# Fitting a minibinder to an extensin-like domain

How does a helix grip a surface where small nonpolar side chains sit among charged ones? Burying the former is usually favorable, but taking water away from the latter is costly. That is the problem posed by the strands and loops of our target, an extensin-like C-terminal domain-containing protein from Phyllobacteriaceae.

Target sequence: MPAAEIACRVELRALGAAFSEADPVSDPAGCRIDYPVTVTSLGAGVALEPPALVNCAVATAAARFLREVVGPAATLHFGKDVEAVRQVSGYVCRPRNGSEKLSEHAYGNALDIAAFELAGGTVVRVEGTIDRSRREFLRSVRTAACGPFKTVLGPGSDADHANHFHFDLGKRRNGGTFCQ

Starting minibinder, 76 residues: MTLEEFQDQVEAAVRAGSRLALLFVYWDLRRALRNDPERFPDDPEVQEILRGIPNQGNLQEMARYFERLFRRLRSR

All structures and binding effects here are a model's educated guesses, not measurements.

The binder initially lays helix 2 against target residues including E49, P50, V88, A114 and E117. Each mutant changes the baseline, the best binder so far.

## L20→F, F24→N and S75→A

On helix 2, L20 touches target N163 and F24 rests against target R125. S75, on helix 4, has no stable contact. The mutant's predicted interface is far better than the starting one, making it the baseline.

F20 reaches target V88 and A114 as well as N163, while N24 and A75 make no lasting contact. The ring plausibly covers more nonpolar surface, though no single change can take the credit.

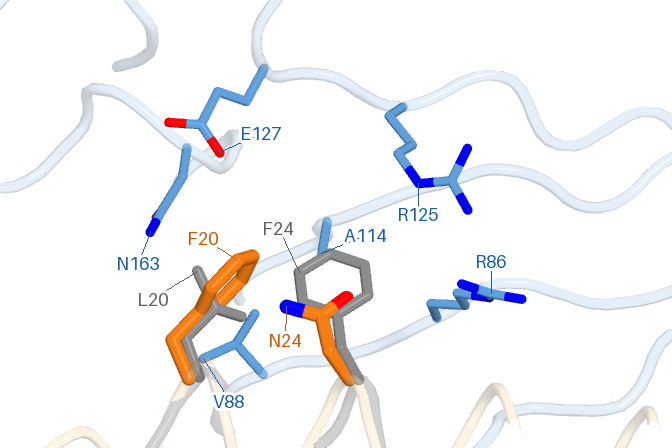
L20→F and F24→N, with old side chains gray, new ones orange, and target residues including V88, A114, R125 and N163 blue. Only one of the repeated predictions is pictured each time, with dashes for its possible hydrogen bonds; the text goes by what most predictions agree on, which may be fewer bonds.

## R19→F, Y26→F and W27→Q

Along helix 2, R19 hydrogen-bonds to target S89 and the V88 backbone, and Y26 touches target E49 and P50. W27 bonds to the target's E49 backbone and lies against E49, R86 and A114. Together, the changes greatly weaken predicted binding.

No reliable placement emerges. Losing polar groups and the broad tryptophan ring together may remove too much support.

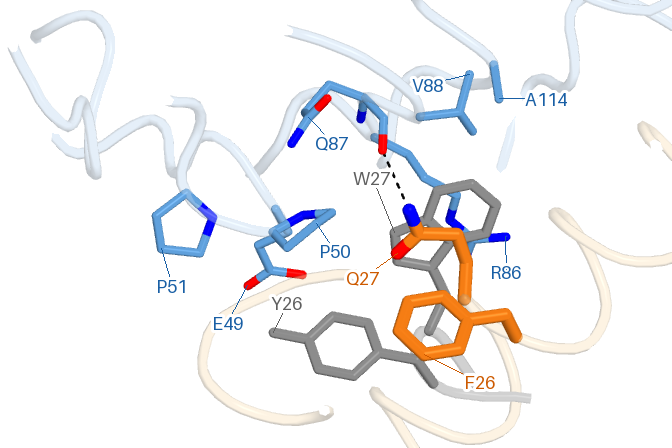
W27→Q and Y26→F beside target E49, P50, R86 and A114.

## L23→P and Q56→A

L23, in helix 2, touches target P50 and V88, while loop residue Q56 meets target Y91. This pair is predicted to be strongly affinity-reducing.

The binder's position becomes uncertain. Proline lacks the backbone hydrogen that helices rely on, so it may distort helix 2.

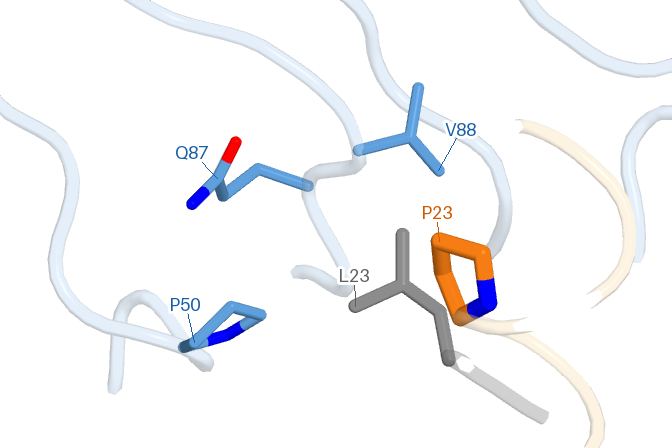
L23→P beside target P50, Q87 and V88.

## F20→M and Q56→W

F20 covers target V88, A114 and N163, and Q56 touches target Y91. When these changes enter the baseline, modelled binding is weakened.

M20 keeps only target V88, and W56 contacts target P50 instead of Y91. Flexible methionine probably covers the patch less fully than a flat ring.

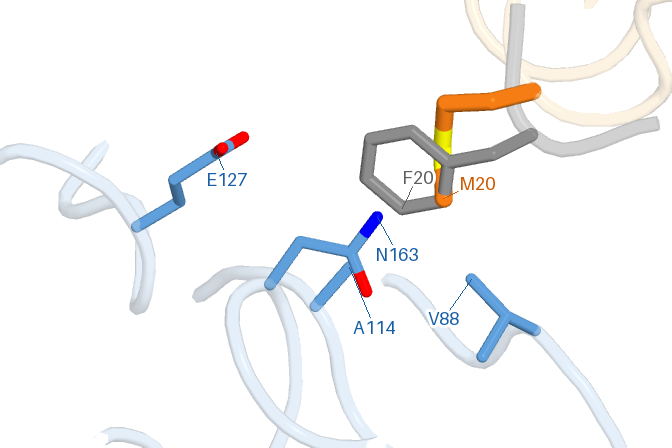
F20→M beside target V88, A114 and N163.

## L50→F and N55→R

In helix 3, L50 has no stable target contact, while N55 hydrogen-bonds to target Q87 and the P51 backbone. The predicted effect on binding is favorable, and both changes join the baseline.

Neither new side chain holds the target, but the binder shifts. Y26 gains a hydrogen bond to target E49, R30 a salt bridge to target E117, and P54 replaces I53 against target P50. The bridge from R34 to target E49 is lost. Any benefit seems indirect.

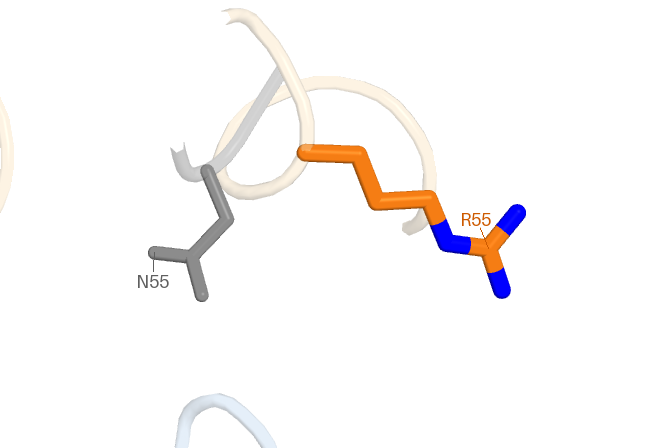
N55→R, with the old binder laid onto the new pose and no target residue close enough to draw.

## D28→M and R30→K

On helix 2, D28 grazes target R86 and R125, while R30 forms salt bridges with target E49 and E117. With these changes, predicted affinity falls steeply.

Neither replacement keeps a stable contact, the binder moves, and W27 stops packing against target E49. Lysine preserves the positive charge, so the shift or the lost aspartate may be responsible.

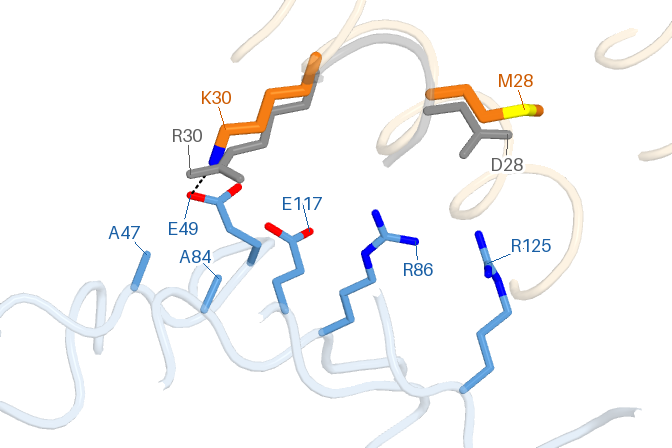
R30→K and D28→M beside target E49, R86, E117 and R125.

## F20→W, Y26→F and R30→Y

F20 sits on target V88, A114 and N163, Y26 bonds to target E49, and R30 pairs with target E49 and E117. The modelled interface is far worse than the baseline's.

No dependable arrangement is found. Tryptophan may crowd its patch, and phenylalanine lacks tyrosine's hydrogen-bonding hydroxyl, but the effects cannot be separated.

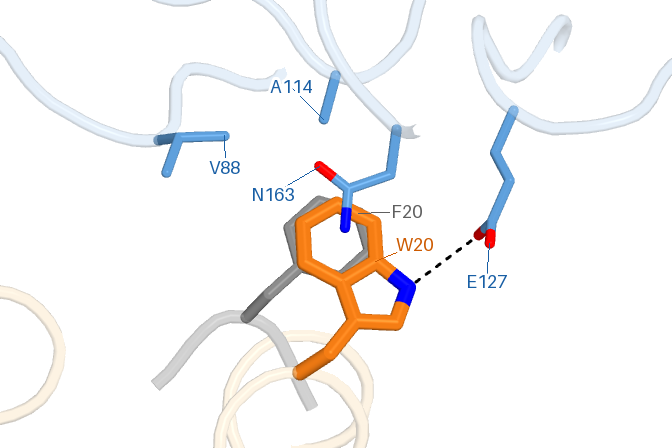
F20→W beside target V88, A114 and N163.

## V14→K and N35→R

Neither V14 in helix 1 nor N35 in helix 2 consistently touches the target. The changes are expected to weaken binding.

R35 brushes target G120 and G121, and K14 finds no partner. Salt bridges form elsewhere while L23 leaves target P50, so the contacts offer no clear explanation.

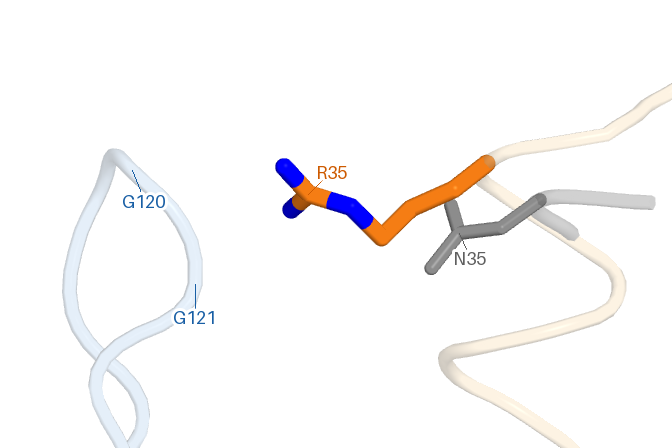
N35→R beside target G120 and G121.

## L23→F, Y26→R and R30→Y

L23 lies against target P50 and V88, Y26 engages target E49 and P50, and R30 bridges target E49 and E117. The prediction marks this trio as sharply affinity-reducing.

The binder cannot be placed with confidence. New rings at 23 and 30 might disturb how the helix sits.

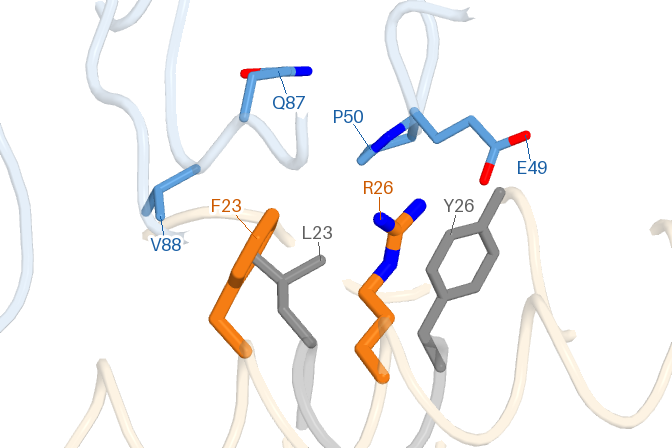
L23→F and Y26→R beside target E49, P50 and V88.

## F20→L and Y26→W

F20 spans target V88, A114 and N163, while Y26 bonds to target E49 and touches P50. Once both changes are introduced, predicted binding is much weaker.

L20 reaches only target N163. W26 rests on target E49 and P50 without the hydrogen bond, and R30 loses target E117. Leucine's reduced coverage supports the idea that phenylalanine helps in the first mutant.

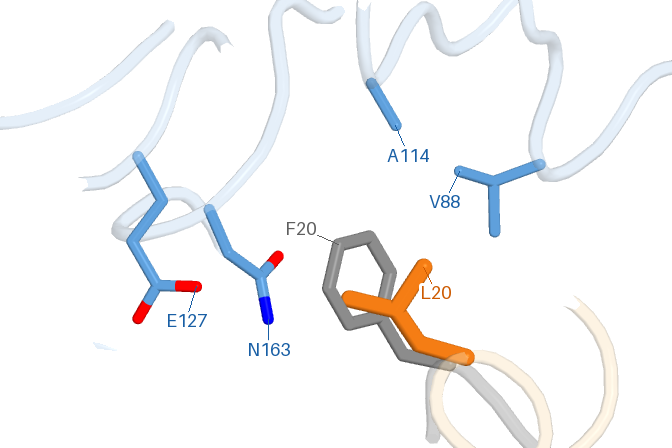
F20→L beside target V88, A114 and N163.

## R30→G and R31→E

R30 pairs with target E49 and E117. Its neighbor R31 bonds to the target's G121 backbone, close to the like-charged R86. The computed effect on binding is severely detrimental.

There is no trustworthy complex to inspect. Glycine may loosen the helix, and glutamate may be repelled by target E117.

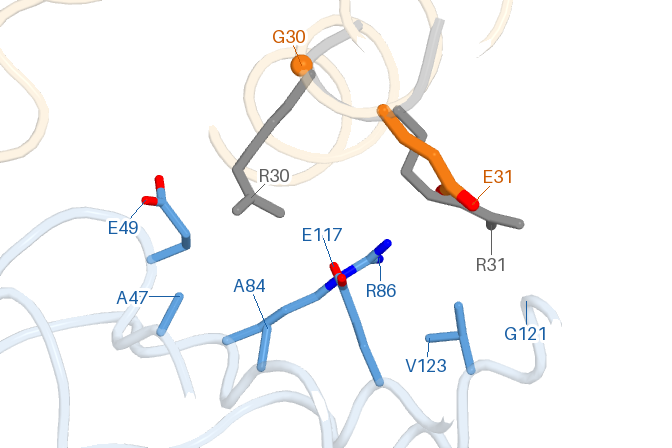
R31→E and R30→G, laid onto the earlier design's pose, beside target E49, R86, E117 and G121.

## R19→A, F20→Y and Y26→Q

R19 bonds to the target's V88 backbone, F20 covers target V88, A114 and N163, and Y26 meets target E49 and P50. Here, expected affinity slips.

Y20 bonds to the target's N163 backbone but leaves V88. A19 and Q26 disengage, and the binder shifts, taking L23 and W27 off target P50. New polar contacts apparently fail to repay the lost packing.

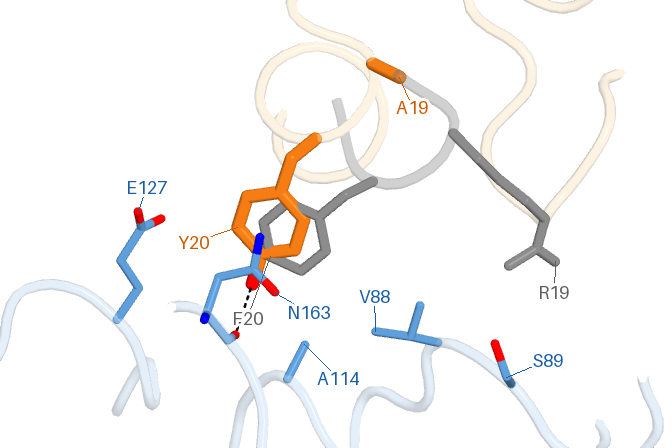
F20→Y and R19→A beside target V88, S89, A114 and N163.

## M1→V and F20→R

Terminal M1 has no stable target contact, while F20 lies across target V88, A114 and N163. The predicted interface is far poorer than the baseline's.

V1 stays unengaged. R20 hydrogen-bonds to target N163 but abandons V88 and A114, suggesting that a charged group suits this nonpolar patch badly.

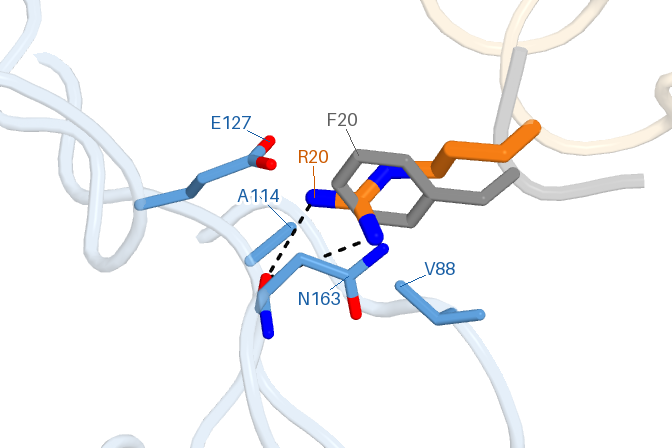
F20→R beside target V88, A114 and N163.

## M1→Q and P54→I

M1 has no target partner, and P54, in helix 3, rests on target P50. These changes weaken modelled binding.

Q1 remains free, I54 still touches target P50, and D28 gains salt bridges to target R86 and R125. The contacts do not explain the loss, though proline may help set the local backbone shape.

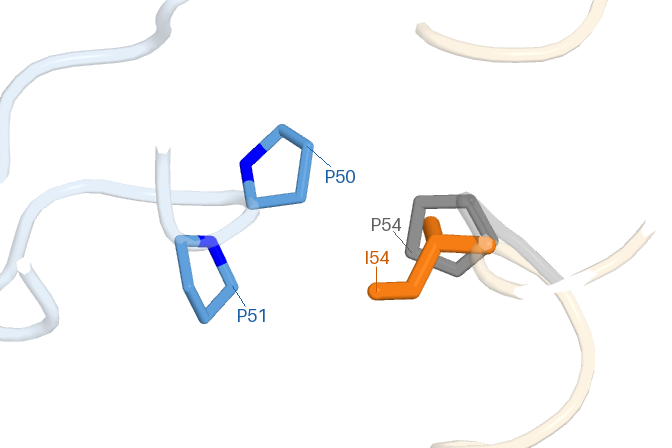
P54→I beside target P50 and P51.

## R19→E and R31→K

R19 and R31 hydrogen-bond to the target backbone at V88 and G121, respectively. The pair is computed to be affinity-reducing.

K31 keeps its bond and touches target V123, but E19 disengages. Y26 loses its bond to target E49, and R30 its bridge to target E117. Salt bridges gained elsewhere apparently do not compensate.

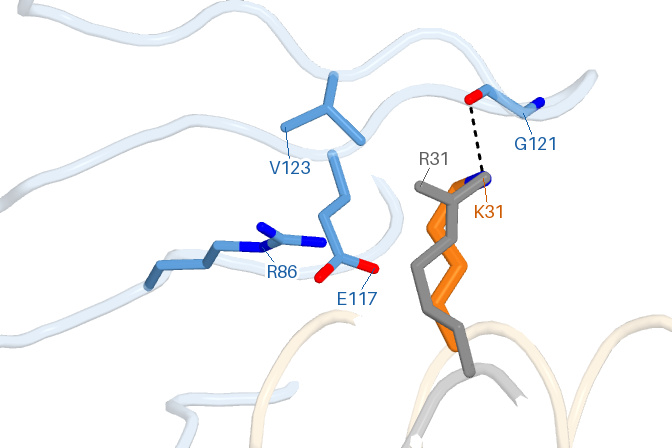
R31→K beside target R86, E117, G121 and V123.

## R30→A and G57→R

R30 forms salt bridges with target E49 and E117, while loop residue G57 has no stable contact. With both changes introduced, predicted binding improves, and the mutant becomes the baseline.

A30 still touches target E49, and R57 finds no partner. W27 gains target V88, D28 pairs with target R86, and R31 settles against target E117. Meanwhile, R19 and F20 let go of target V88, and L23 of target P50. Small, helix-friendly alanine may let its neighbors fit better, although R57 could contribute indirectly.

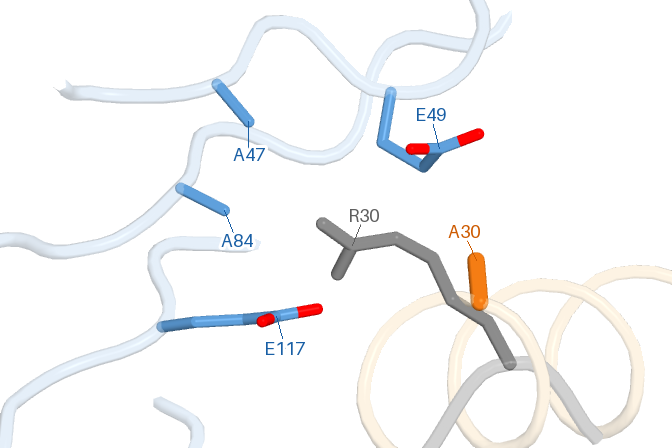
R30→A beside target A47, E49, A84 and E117.

## What this target asks of a binder

The last mutant is the best overall, with far better predicted binding than the start. It carries L20→F, F24→N, R30→A, L50→F, N55→R, G57→R and S75→A.

Final sequence: MTLEEFQDQVEAAVRAGSRFALLNVYWDLARALRNDPERFPDDPEVQEIFRGIPRQRNLQEMARYFERLFRRLRAR

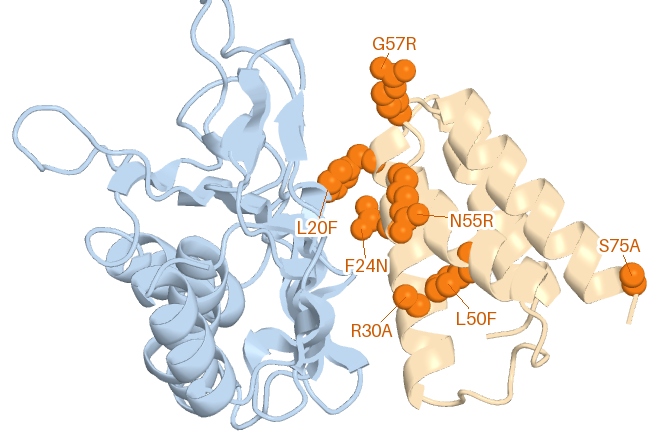
The final complex, with the target pale blue, the binder pale orange, and side chains that differ from the start as orange spheres.

The predictions favor an aromatic face on helix 2: F20 against target A114 and N163, Y26 on target P50 and hydrogen-bonded to E49, and W27 across target R86, V88 and A114, bonded to the E49 backbone. P54 adds packing against target P50 from helix 3.

Around that face, they favor complementary charges: D28 for target R86, R31 for target E117, and R34 for target E49 and E117. Position 30 can give up its salt bridges and be alanine.

They disfavor proline or glycine within helix 2, acidic residues at 19 or 31, and every tested replacement of F20, Y26, W27 or P54. Because the changes come in groups, each single-position preference remains an inference.